The target is an SRPBCC family protein from Solirubrobacterales.

Target sequence: MAQTERLIPASPDRLFAVLSDPASYAHWVVGSDTIRAADRGWPAVGAKIHHRVGWGPLKLDDTTEVLAADAPRHLRLKARARPLGTAHVDLRLEAQGGSTLVTMTEDAGDPLTRLAFNPLTHHLVHRRNVESLRRLEELALGRGPATPDPPRSDGD

Starting minibinder sequence: PFFFFPPGIFLATIAAKIEDNPELFEEVERTLEDYRNEDDFPPGANGDFLDFFLRPLRDVYERVRRRR

Folding the sequences together gives this model.
């Protein structure tokens, strides 16, 4: 389990609006290369984003699915890049005056992924999540790139 | 952000766990084969990469099993 927090000077509603835009995930999620498609109802429970995760020339296509959503406070995701594993990502947004405390918790979603955790890999996850939350802040403040809608996956 | 480690780190970490406790290989192999059989398992490179990772993990298991 890796936990990362960031106090972002934006409202929970504004941050959840970014999280509700499937295209934003290619920009704030470190390691995400492309959002190939998204279900029309994102982020309804069960909705999926079809993403590409890359490490240099290696690209793997897989999905992220909503496990739970309670706008604007909570989004829980199941993210996959098989065979490199499955992760559960929990985002909690707590208003603190004019800002939001975002708590991002990432945990293994299956036995194989659980075996990949050690102090080094835990540290790497934390560092990636620090940068991802920094990018999320940039989008919430209107400083990120334009994010065109990906193709709908439920009508392909 | 989603914690998909660089493939080399992922492989080395799992291999070290199997070296220390070879019984873990059965669960690792089962999980990898379960991925392959899931209805929504992605087409293309995912299956080839699964085979690429399983082979060295099996080699570690067989080496350690012979020593014990």
């Amino acid at each position: 389990m890796a936990q990362t927090e960031r106090l972002i000077p934006a409202s929970p509603d504004r941050l959840f609006a970014v999280l509700s835009d499937p295209a934003s995930y290619a920009h704030w999620v470190v390691g995400s290369d492309t959002i190939r498609a998204a279900d029309r109802g994102w982020p309804a429970v069960g909705a999926k984003i079809h993403h590409r995760v890359g490490w240099g020339p290696l690209k793997l296509d897989d999905t992220t699915e909503v496990l739970a959503a309670d706008a604007p406070r909570h989004l829980r995701l199941k993210a996959r890049a098989r065979p490199l594993g499955t992760a559960h990502v929990d985002l909690r947004l707590e208003a603190q005056g004019g800002s939001t405390l975002v708590t991002m918790t990432e945990d293994a979603g299956d036995p194989l992924t659980r075996l990949a955790f050690n102090p080094l890999t835990h540290h790497l996850v934390h560092r990636r999540n620090v940068e991802s939350l920094r990018r999320l802040e940039e989008l919430a403040l209107g400083r990120g790139p334009a994010t065109p809608d990906p193709p709908r996956s439920d009508g392909d | 952000p989603f914690f998909f480690f660089p493939p080399g780190i992922f492989l080395a970490t799992i291999a070290a766990k199997i070296e220390d406790n070879p019984e873990l290989f059965e669960e690792v192999e089962r999980t990898l084969e379960d991925y392959r059989n899931e209805d929504d398992f992605p087409p293309g490179a995912n299956g080839d990469f699964l085979d690429f990772f399983l082979r060295p993990l099996r080699d570690v298991y067989e080496r350690v099993r012979r020593r014990r």

All structures and outcomes here are model predictions, and none has been checked by experiment.

The binder's Thr13, in helix 1, rests on target Ala116, while its loop residue Glu38 forms salt bridges with target Arg80 and Arg82. Does T13Q+E38Y retain, exceed or fall short of the starting design's predicted binding?

Result: It falls far short, and no reliable bound arrangement emerges. Losing the salt bridges is a plausible cause, but the two swaps cannot be separated here.

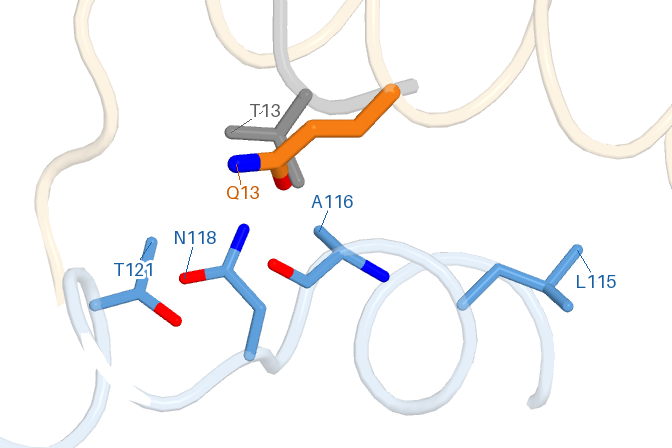
T13Q near target Leu115, Ala116, Asn118 and Thr121, with the old side chain gray, the new one orange and target residues blue. These views use one predicted model apiece and draw its polar contacts as dashes; the text follows the consensus of the predictions, so the two can differ.

In binder helix 2, Glu27 lies against target Pro111. Is predicted binding impaired by E27I?

Result: Not at all; it is enhanced, and this design becomes the running best. Ile27 keeps Pro111 and also reaches target Leu115. A hydrocarbon side chain probably suits this nonpolar patch better than a charged one.

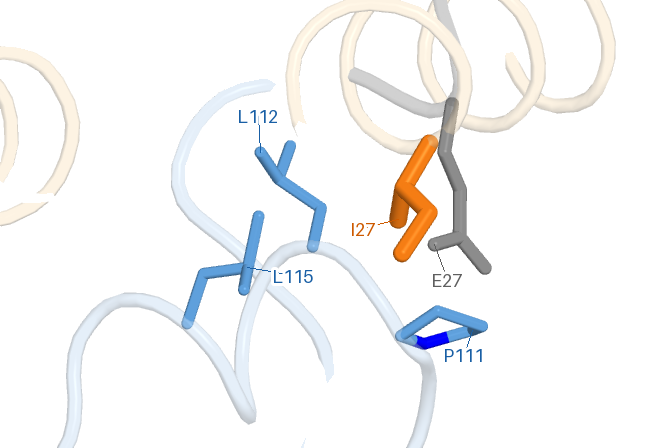
E27I with target Pro111, Leu112 and Leu115.

Phe4, in the binder's N-terminal loop, now contacts target Val30, Gly31, Val53 and Arg128, with a backbone hydrogen bond to that arginine. Is F4M a neutral change for predicted binding?

Result: Yes, roughly neutral, and it is not kept. Met4 settles against target Glu106 and Val125 instead, suggesting that this loop has more than one way to place a hydrophobic side chain.

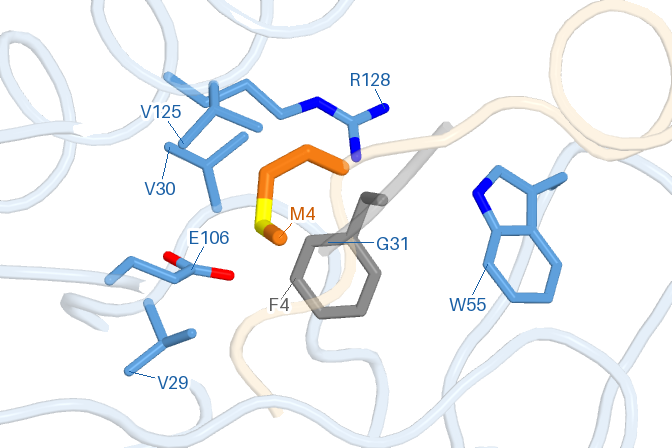
F4M with target Val30, Gly31, Glu106, Val125 and Arg128.

The binder's Pro1 touches target Val29. Its Tyr35, in helix 2, sits among target Arg82, Pro83, Asp110 and Leu112 and hydrogen-bonds to Asp110. What does P1G+Y35D do to the modelled interaction?

Result: It loosens it greatly. Gly1 makes hydrogen bonds with target Asp62 and Arg80, and Asp35 pairs with Arg80. These polar links apparently cannot replace the lost packing, though each swap's share is unclear.

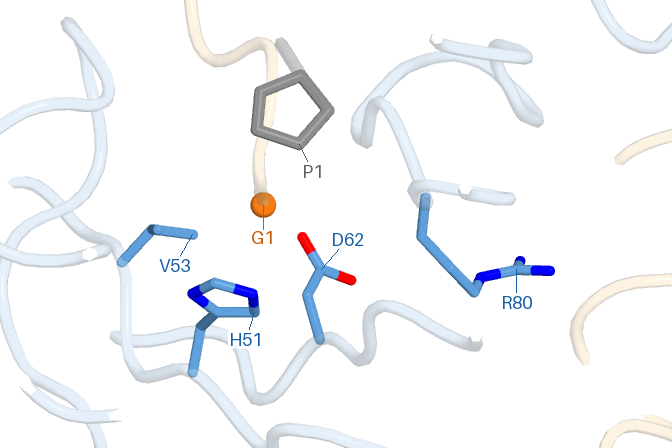
P1G near target Asp62 and Arg80, with the old binder laid onto the new pose.

Thr31, in binder helix 2, fits against target Asp110 and Leu112. Does T31M retain, exceed or fall short of the running best's predicted binding?

Result: It falls far short. Met31 touches target Pro111 and Leu112 but leaves Asp110. The longer side chain may not fit here, although the contacts alone do not explain so large a drop.

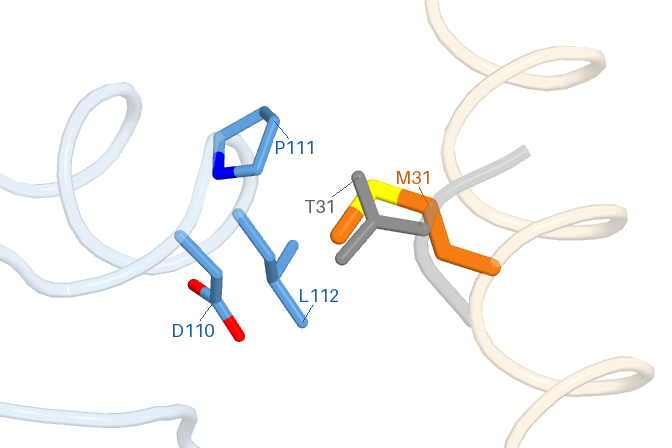
T31M with target Asp110, Pro111 and Leu112.

The binder's loop residue Phe41 leans on target Arg82. Is predicted binding impaired by F41E?

Result: Yes, severely, and the binder shifts. Glu41 gains a salt bridge to target Arg36 and a hydrogen bond to His50, but lies near the negative Asp61. Repulsion there and the loss of the ring against Arg82 probably outweigh the gains.

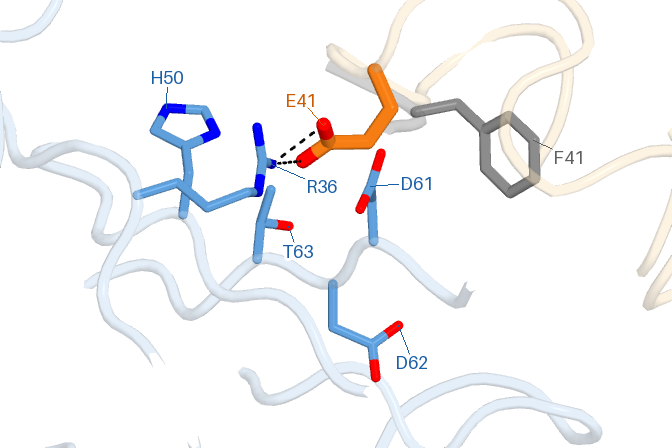
F41E near target Arg36, His50 and Asp61, with the old binder laid onto the new pose.

In the same loop of the running best, Glu38 forms a salt bridge with target Arg82. Is E38I neutral as far as predicted binding goes?

Result: No, it is highly detrimental, leaving no dependable pose. With only one swap involved, this suggests that the acid matters: isoleucine cannot balance the arginine's charge.

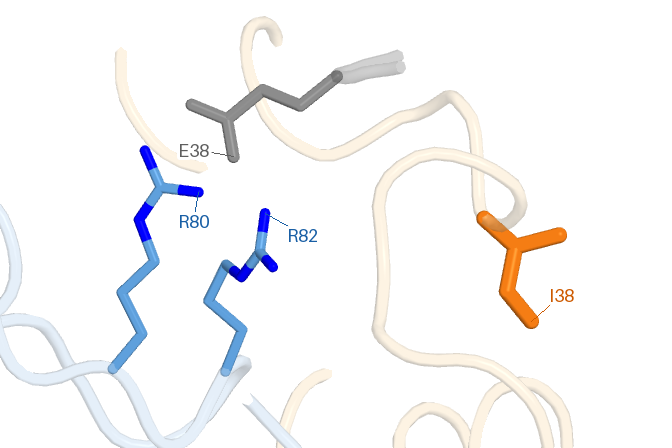
E38I near target Arg80 and Arg82, with the variant laid onto the earlier design's pose.

The binder's Tyr35 spans target Arg82, Pro83, Asp110 and Leu112, and hydrogen-bonds to Asp110. What does Y35D alone do to the modelled interaction?

Result: It loosens it, though less than when paired with P1G. Asp35 forms a salt bridge with target Arg80 and still touches Arg82, but brings negative charge close to Asp110. Tyrosine likely suits this spot because it offers both a broad ring and a hydrogen-bond donor.

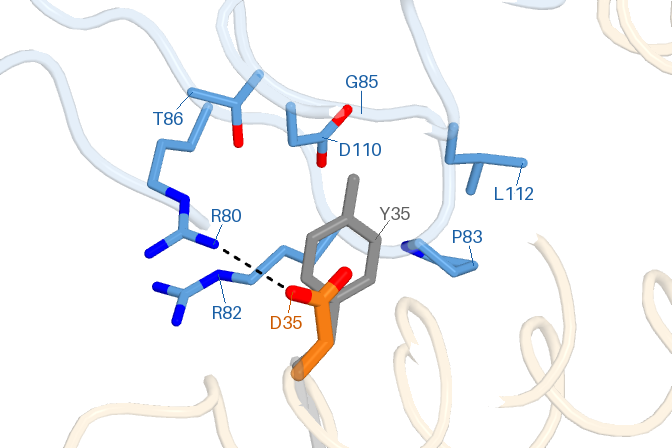
Y35D with target Arg80, Arg82, Pro83, Asp110 and Leu112.

Val28, in binder helix 2, contacts target Leu112. Does V28L retain, exceed or fall short of the running best's predicted binding?

Result: It falls short. Leu28 still meets Leu112, but binder Ile27 loses target Leu115 and binder Thr31 loses target Asp110. The extra bulk may nudge the helix out of its close fit.

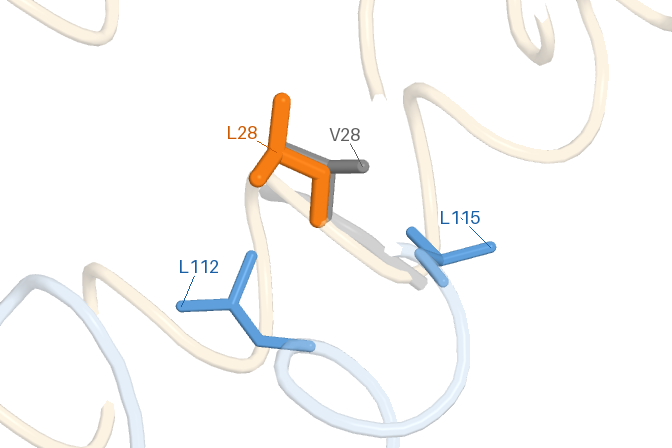
V28L with target Leu112 and Leu115.

The binder's loop residue Asp40 forms salt bridges with target Lys48, Arg80 and Arg82, plus a backbone hydrogen bond to Arg82. Is predicted binding impaired by D40L?

Result: Yes, severely. The binder moves, and Leu40 only grazes target Arg80. This positive cluster appears to need an acidic partner, a role leucine cannot fill.

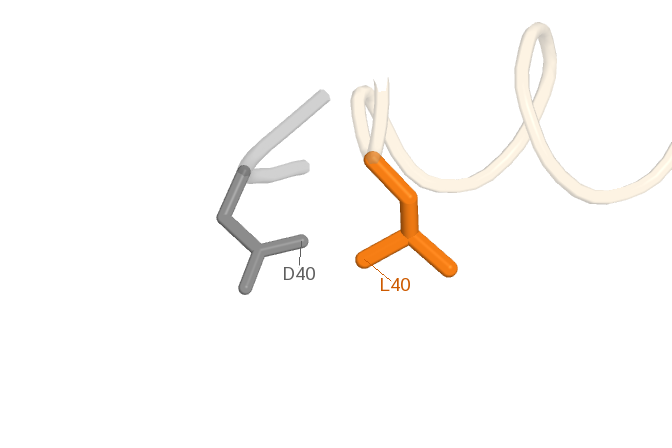
D40L, with the old binder laid onto the new pose and no target residue close enough to draw.

The binder's Phe2 makes a backbone hydrogen bond to target Glu106, and its Glu38 pairs with target Arg82. Is F2M+E38L neutral for predicted binding?

Result: No, it is very detrimental, and no convincing complex forms. Removing the acid at 38 was already costly with isoleucine, so E38L could suffice as an explanation. The effect of F2M is unresolved.

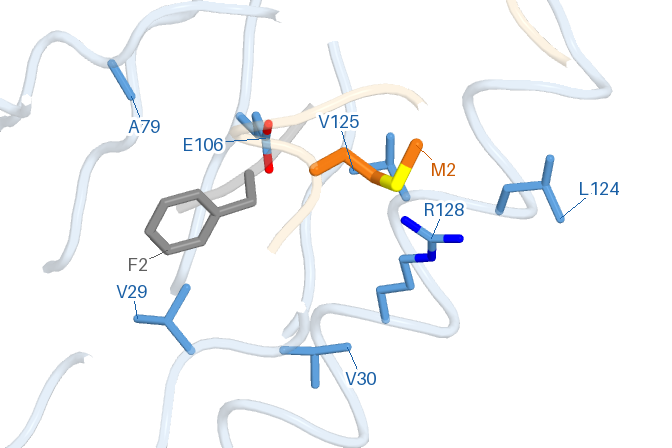
F2M with target Val29, Val30, Glu106 and Arg128.

Phe5, in the binder's N-terminal loop, contacts target Ala116, Thr121 and Val125, with a backbone hydrogen bond to Trp55. Binder Tyr35 covers target Arg82, Pro83, Asp110 and Leu112. What does F5Y+Y35S do to the modelled interaction?

Result: It loosens it drastically, and the binder has no trustworthy placement. Serine is too small to supply the packing of Tyr35, which fits the earlier losses there, but F5Y may also contribute.

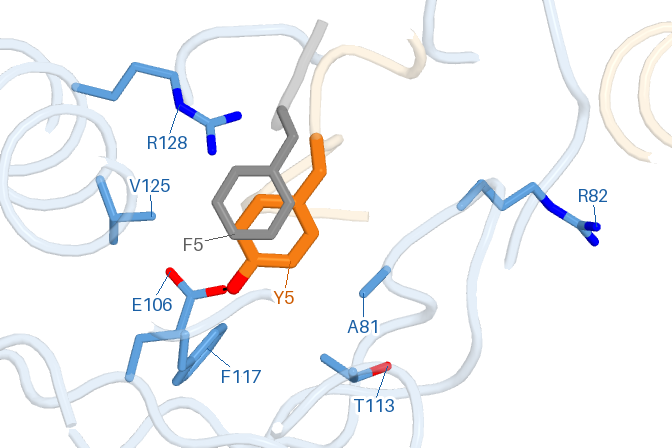
F5Y with target Thr113, Phe117, Val125 and Arg128.

The binder's Phe2 bonds to target Glu106 through a backbone hydrogen bond, while Phe49, in helix 3, lies on target Leu58, Leu60 and Pro83. Does F2P+F49L retain, exceed or fall short of the running best's predicted binding?

Result: It exceeds it and becomes the running best, with both swaps joining E27I. Pro2 rests on target Trp55, Leu49 meets target Leu60, Pro83 and Leu84, and binder Phe4 moves onto target Ala79, Arg80 and Ala81. Proline may steady the loop, and leucine may fit its patch better, but neither swap can be credited alone.

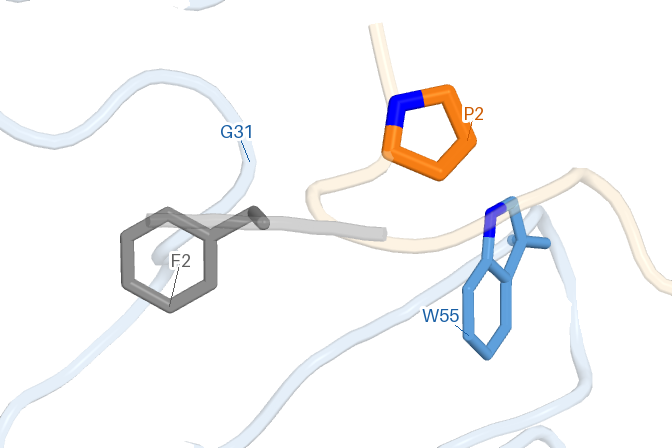
F2P near target Gly31 and Trp55, with the old binder laid onto the new pose.

The binder's Phe5 now touches target Ala116, Phe117, Thr121 and Val125. Is predicted binding impaired by F5L?

Result: No, it is essentially preserved, and the running best stands. Leu5 keeps only Thr121, so the ring's wider contacts seem dispensable.

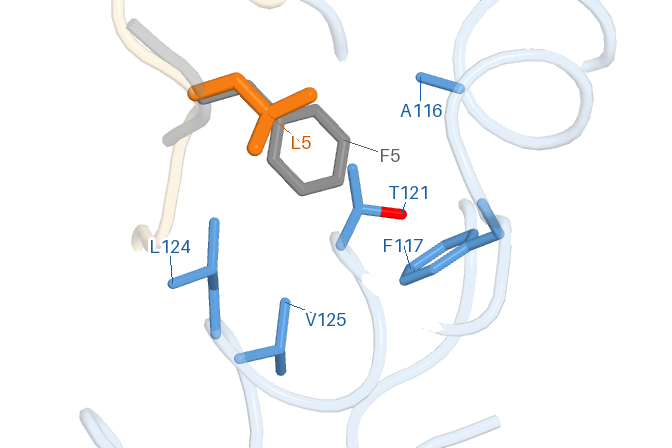
F5L with target Ala116, Phe117, Thr121 and Val125.

The binder's loop residue Pro6 just brushes target Trp55, and Lys17, in helix 1, hydrogen-bonds to the backbone of target Leu115. Is P6S+K17R neutral for predicted binding?

Result: Yes, about neutral, and neither swap is kept. Ser6 remains marginal, while Arg17 preserves the hydrogen bond and also leans on Leu115. Either long, basic side chain can apparently serve as the donor.

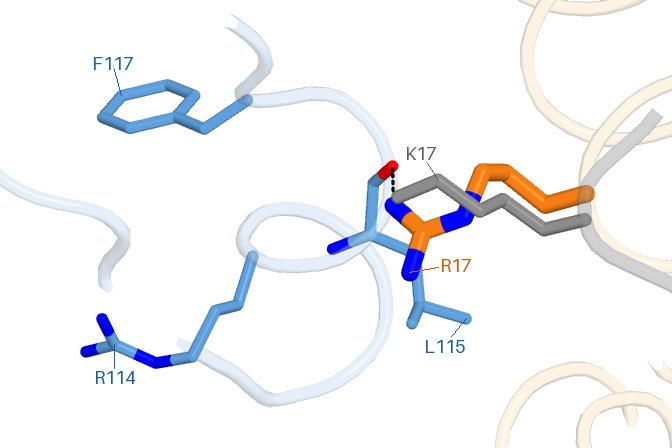
K17R with target Arg114, Leu115 and Phe117.

The binder's Phe3 contacts target Val29, Gly31, Ala79 and Arg128, with a backbone hydrogen bond to Arg128. Its Phe5 touches target Ala116, Phe117, Thr121 and Val125. What does F3P+F5L do to the modelled interaction?

Result: Nothing notable; the interaction holds, and the running best is unchanged. Pro3 touches only Arg128 and Leu5 only Thr121. Losing both rings at little cost suggests that the main grip lies elsewhere.

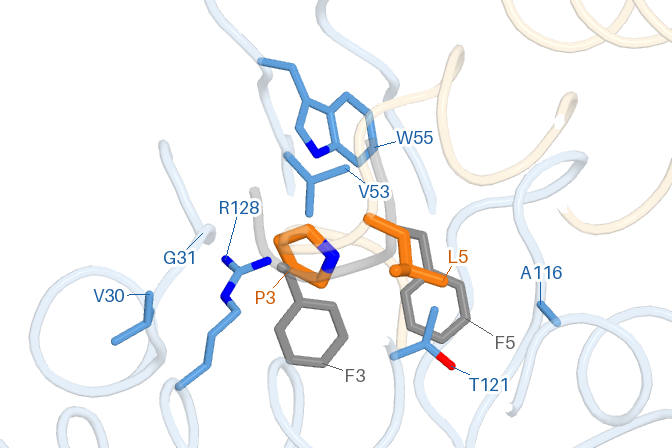
F3P+F5L with target Gly31, Ala116, Thr121 and Arg128.

The binder's Lys17 hydrogen-bonds to the backbone of target Leu115, and Leu24, in helix 2, packs against the same residue. Does K17L+L24S retain, exceed or fall short of the running best's predicted binding?

Result: It falls short. Leu17 touches Leu115 but cannot donate a side-chain hydrogen bond, and Ser24 hardly reaches it. Either loss, or both, could be responsible.

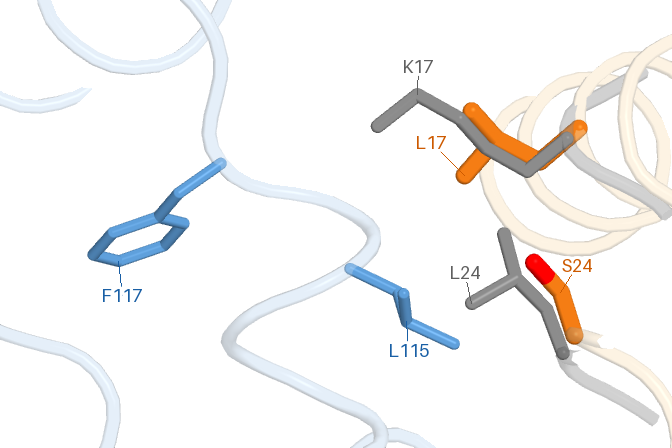
K17L+L24S with target Leu115 and Phe117.

The best design overall carries F2P+E27I+F49L. It has a confidently modelled interface and is predicted to bind far better than the starting design.

Final sequence: PPFFFPPGIFLATIAAKIEDNPELFEIVERTLEDYRNEDDFPPGANGDLLDFFLRPLRDVYERVRRRR

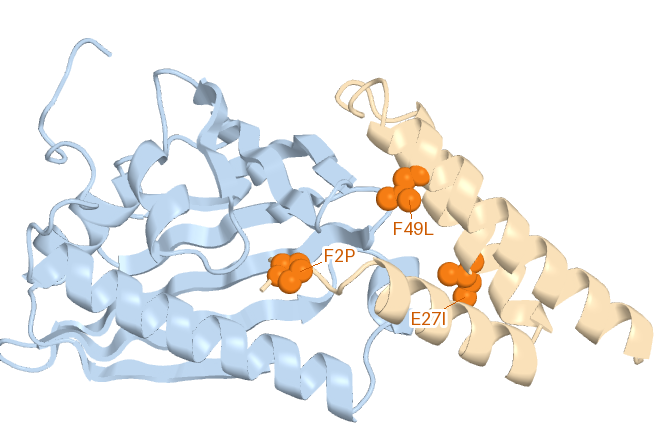
The final complex, with the target pale blue, the binder pale orange and the side chains that differ from the start as orange spheres.

The predictions favor a binder that pairs acids with the target's basic cluster and fits closely over its nonpolar patches. Binder Glu38 and Asp40 should stay acidic, facing target Arg82 and, for Asp40, also Lys48 and Arg80. Aromatic rings are preferred at Tyr35 and Phe41 beside Arg82, with Tyr35 also bonding to target Asp110.

Around target Pro111, Leu112 and Leu115, the modelled preference is for hydrophobic Ile27 and compact Val28 and Thr31. Leu24 and a hydrogen-bond donor at 17 are worth keeping, though they were removed only together. Likewise, Pro2 and Leu49, on target Trp55 and the Leu60, Pro83 and Leu84 patch respectively, are supported as a pair. Binder positions 3 to 6 appear more tolerant.

The predictions argue against hydrophobic replacements at 38 or 40, acids at 35 or 41, and longer side chains at 28 or 31.